The target is an EAL domain-containing protein from Actinomycetes, possibly one domain of a longer chain. The site is broad, spanning an exposed strand edge, flanking helices and loops that mix nonpolar and charged side chains.

Target sequence: MTDRERARDILTQLRETGIRIAVDDFGTGYSSLAYLRDLPIDELKLDRSFIFPMADDARAAALVSSIIDLAHSLGMSAVAEGVEDAVAYDELVRYGCEQAQGFHLSRPLPVAELDAWLVRRRAAVATG

Starting binder, a 64-residue minibinder: MKVVDPIIPASEVSNLHRNILVLAIIDPKDNEAVGIVLRSLSEAKRITREMRAQGYEVELHVRL

None of these binders has been made or assayed, so all structures and binding effects are predictions. Each step is compared with the running best, and only edits that come out ahead are carried forward.

Glutamate in place of Leu41, in the binder's helix, is predicted to be harmless. Leucine rests against target Leu14, while glutamate also reaches target Ile10 and Gln13, and this wider contact brings no net gain.

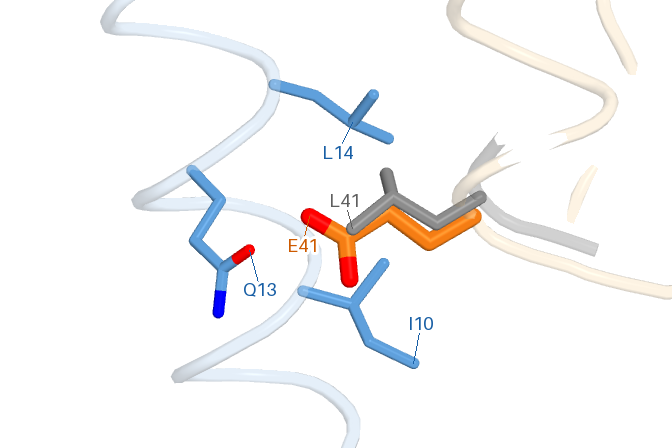
Glutamate (orange) in place of Leu41 (gray), with target Ile10, Gln13 and Leu14 (blue). In every panel, a dashed line is a polar contact in that particular model; the text goes by what most predictions agree on, which may be fewer bonds.

Tyrosine in place of Ile8, in the N-terminal loop, leaves the prediction about level. Isoleucine touches target Ile10 and tyrosine finds no lasting partner, so that contact seems dispensable.

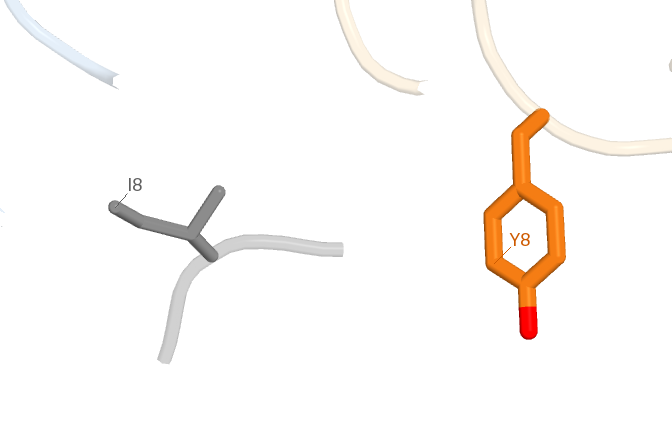
Tyrosine in place of Ile8, with the old binder overlaid on the new pose.

Isoleucine in place of both Val13 and Asp30, two loop residues, underperforms in silico. Val13 has no stable contact, whereas Asp30 forms a salt bridge with target Arg121. Removing that charge pair may be the cost, but the variant cannot be placed reliably and neither edit is isolated.

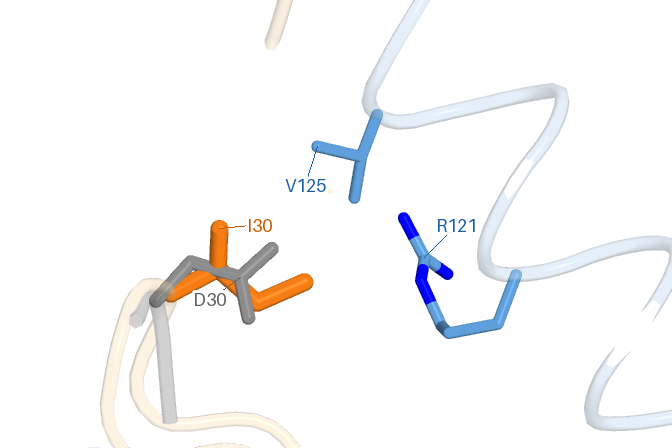
Isoleucine in place of Asp30, with target Arg121 and Val125.

Histidine in place of Val62, in the third strand, is predicted to diminish binding. The valine backbone pairs with target Ala22 and Asp24, while the variant has no dependable binding mode. A bulky polar ring probably fits poorly among the nonpolar side chains beside this strand edge.

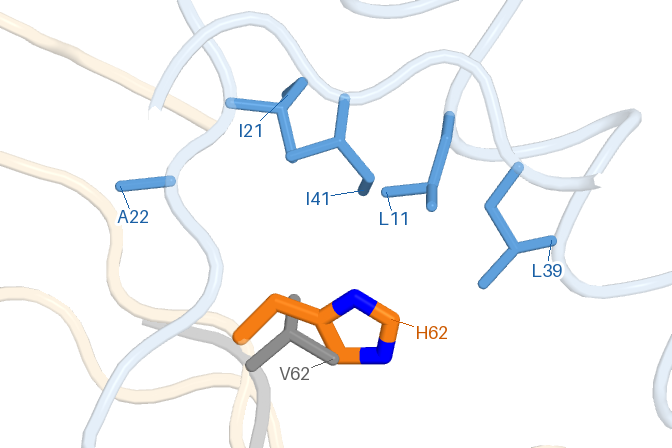
Histidine in place of Val62, with target Leu11, Ile21, Ala22, Leu39 and Ile41.

With threonine in place of Ile7, in the N-terminal loop, the modelled interface improves, and the edit is kept. The binder shifts on the target, but neither residue holds a steady contact, so the contacts do not explain the gain.

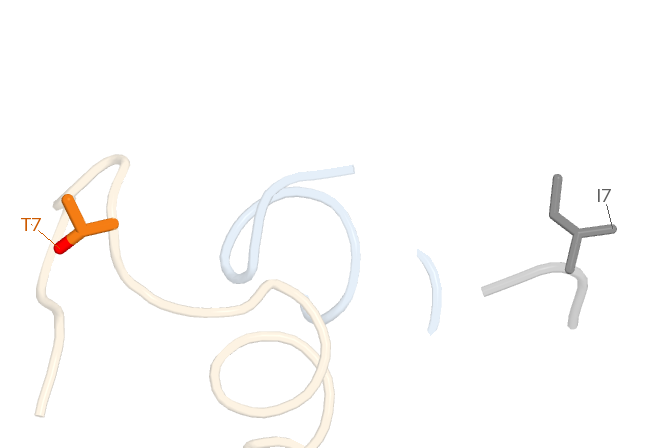
Threonine in place of Ile7, with the old binder overlaid on the new pose.

Aspartate in place of Val37, in the second strand, comes out behind in the prediction. The backbone hydrogen bond to target Leu109 survives, but packing against target Pro108 is lost. A carboxylate is likely a poor neighbour for that nonpolar ring, and aspartate also favors strands less than valine does.

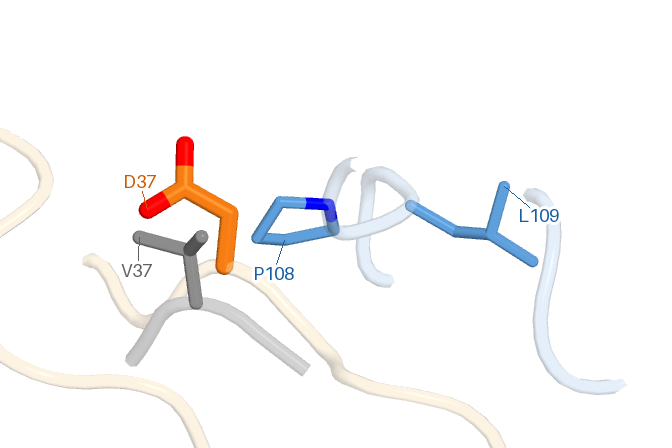
Aspartate in place of Val37, with target Pro108 and Leu109.

Leucine in place of helical Met51, with serine in place of third-strand His61, is predicted to be very harmful. Methionine lies against target Leu114 and Leu118, while histidine hydrogen-bonds to target Asp24 and touches target Lys45 and Leu105. The variant has no reliable placement. Shorter side chains may leave gaps at either site, and their effects cannot be separated.

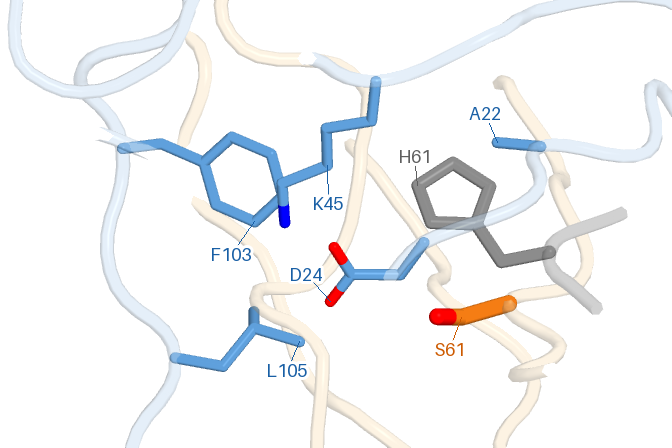
Serine in place of His61, with target Asp24, Lys45 and Leu105.

Valine in place of Glu59, in the third strand, comes out far ahead in the prediction and joins the running best. Glutamate forms a salt bridge with target Lys45 but sits near the like charge of target Glu43. Valine instead leans on target Arg20, plausibly relieving repulsion and steadying the strand. The binder also repositions, giving up some contacts with target Phe103 and Leu105 while its Met1 settles against target Tyr89, Leu92 and Val93.

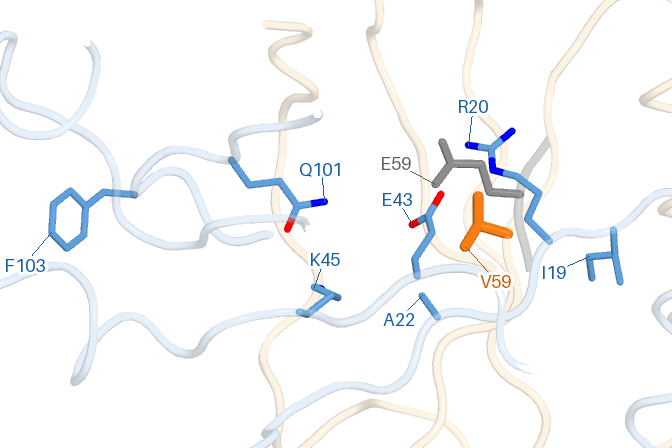
Valine in place of Glu59, with target Arg20, Ala22, Glu43 and Lys45.

Methionine in place of Gln54, in the helix, makes no clear difference in silico. A hydrogen bond to target Arg122 gives way to nonpolar contact with target Leu118, apparently an even trade.

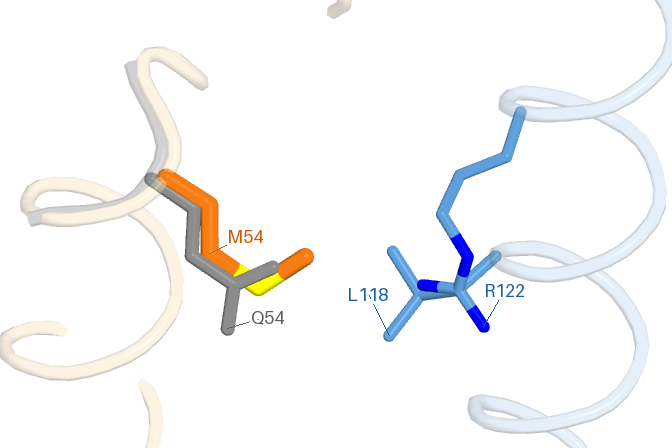
Methionine in place of Gln54, with target Leu118 and Arg122.

With tryptophan in place of Met1, at the N-terminus, the modelled interface deteriorates sharply. Methionine nestles among target Tyr89, Leu92, Val93, Cys97, Gln99 and Ala100. Tryptophan moves to target Leu105 and Pro108 in an altered pose, and binder Lys2 loses its backbone bonds to target Glu98 and Ala100. The rigid indole is probably too large for a recess that accepts a slim, flexible chain.

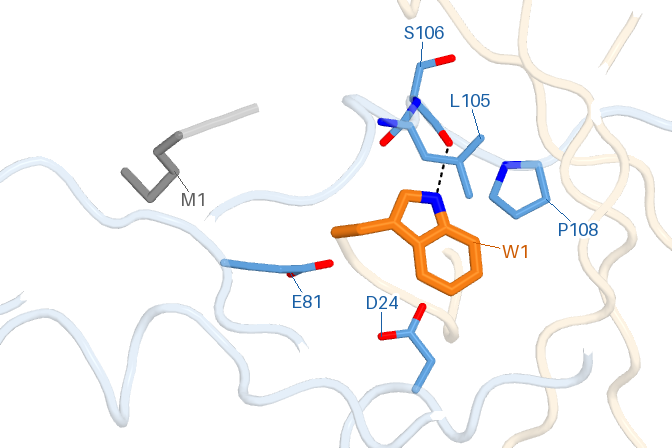
Tryptophan in place of Met1, with the old binder overlaid on the new pose beside target Leu105, Ser106 and Pro108.

Alanine in place of Gly35 and isoleucine in place of Val37, both in the second strand, are together predicted to be harmless. Both positions keep their backbone bonds to target Leu109 and add contact with target Pro108, which neither touches in the running best. There seems to be room here for slightly larger nonpolar groups, though little reward.

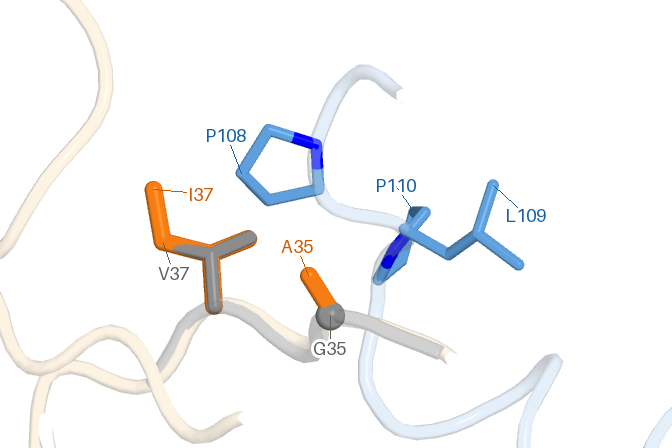
Alanine in place of Gly35 and isoleucine in place of Val37, with target Pro108, Leu109 and Pro110.

Asparagine in place of Ile36, with threonine in place of Val62, underperforms in silico. In the second strand, asparagine retains contact with target Leu114 but loses target Val111. In the third, threonine preserves valine's backbone pairing and its contact with target Val23. Both edits put polar groups against nonpolar surface, so either could be responsible.

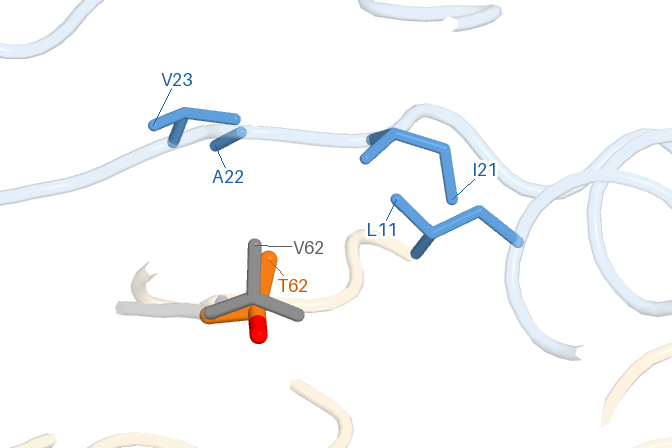
Threonine in place of Val62, with target Leu11, Ile21, Ala22 and Val23.

Phenylalanine in place of Met1 and tyrosine in place of Arg63, at opposite ends of the chain, are predicted to diminish binding greatly. Phenylalanine holds none of methionine's contacts, the pose changes, and binder Lys2 again loses its backbone pairing. Tyrosine touches target Asp24 and Asp25 but lacks arginine's salt bridge to the latter. The resemblance to the tryptophan step points toward position 1, although the lost charge may contribute.

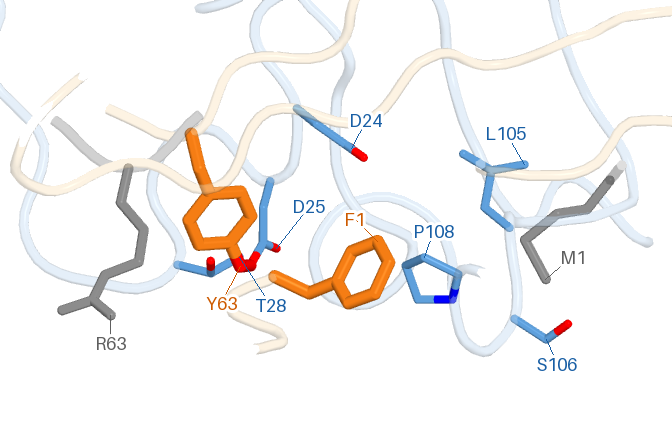
Phenylalanine in place of Met1 and tyrosine in place of Arg63, with the old binder overlaid on the new pose beside target Asp24, Asp25, Leu105 and Pro108.

Phenylalanine in place of Lys29, in a loop, finishes level in the prediction. Lysine only grazes target Val125, whereas the ring rests against it, but this spot may be too peripheral to matter.

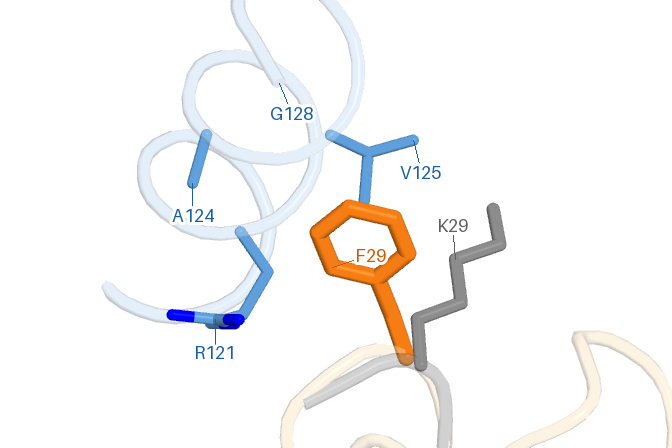
Phenylalanine in place of Lys29, with target Arg121, Ala124 and Val125.

Tyrosine in place of Leu21, in the first strand, is predicted to boost binding and is carried forward. Leucine makes no lasting contact, while tyrosine reaches target Ile10 and Leu14. Its longer side chain presumably covers a nonpolar helix face beyond leucine's reach.

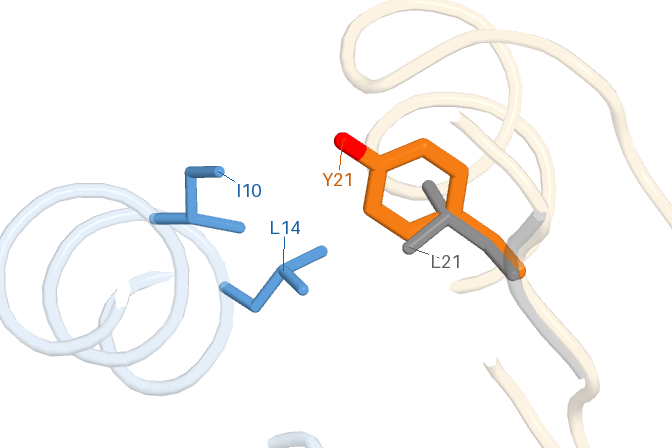
Tyrosine in place of Leu21, with target Ile10 and Leu14.

Asparagine in place of Thr7, with isoleucine in place of Val62, outperforms the running best in silico, and both edits are kept. By this step, binder Thr7 lies against target Glu81, Gln101 and Leu105, with backbone bonds to target His104 and Ser106. Asparagine keeps those bonds and adds hydrogen bonds to target Lys45 and Glu81, fitting an amide that can both accept and donate. Isoleucine keeps valine's contacts and extends to target Ile21. Either edit could supply the gain.

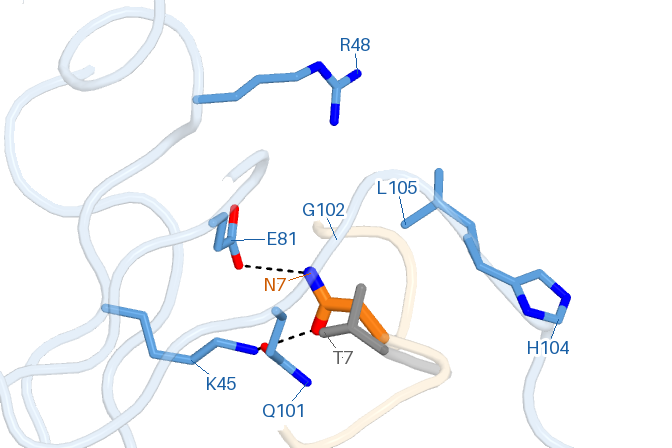
Asparagine in place of Thr7, with target Lys45, Glu81, Gln101, His104 and Leu105.

Tryptophan in place of Asp27, in the first strand, is predicted to be harmful. Both residues touch target Arg121, but only aspartate forms a salt bridge with it, and binder Arg63 also loses its bridge to target Asp25. Charge pairing appears more valuable here than aromatic bulk.

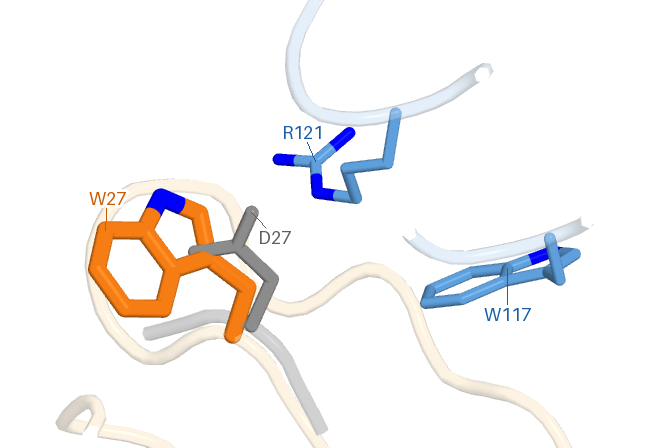
Tryptophan in place of Asp27, with target Trp117 and Arg121.

The best design overall differs from the start by Asn7, Tyr21, Val59 and Ile62. It comes out far ahead of the start in the prediction, with a confidently modelled interface.

Final sequence: MKVVDPNIPASEVSNLHRNIYVLAIIDPKDNEAVGIVLRSLSEAKRITREMRAQGYEVVLHIRL

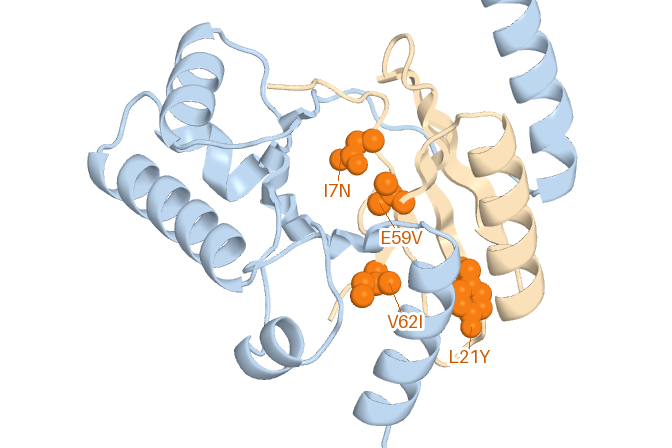
The final complex, with the target in pale blue, the binder in pale orange and side chains that differ from the start as orange spheres.

Against this target, the predictions favor backbone pairing in three places: the binder's third strand along target Arg20 to Asp24, its second strand at target Leu109, and its N-terminal segment along target Glu98 to Ser106. On the binder, they favor slim methionine at position 1, branched nonpolar residues at 59 and 62, and an aromatic at 21 facing target Ile10 and Leu14. Position 37 is best kept nonpolar, position 7 small and polar, and position 27 acidic beside target Arg121.

Paired edits suggest, less firmly, keeping binder Asp30, Ile36, Met51, His61 and Arg63, while positions 8, 29, 41 and 54 tolerate the replacements tried. The predictions disfavor aromatic rings at binder positions 1 and 27, acids at 37 and 59, and histidine, or possibly any polar side chain, at 62.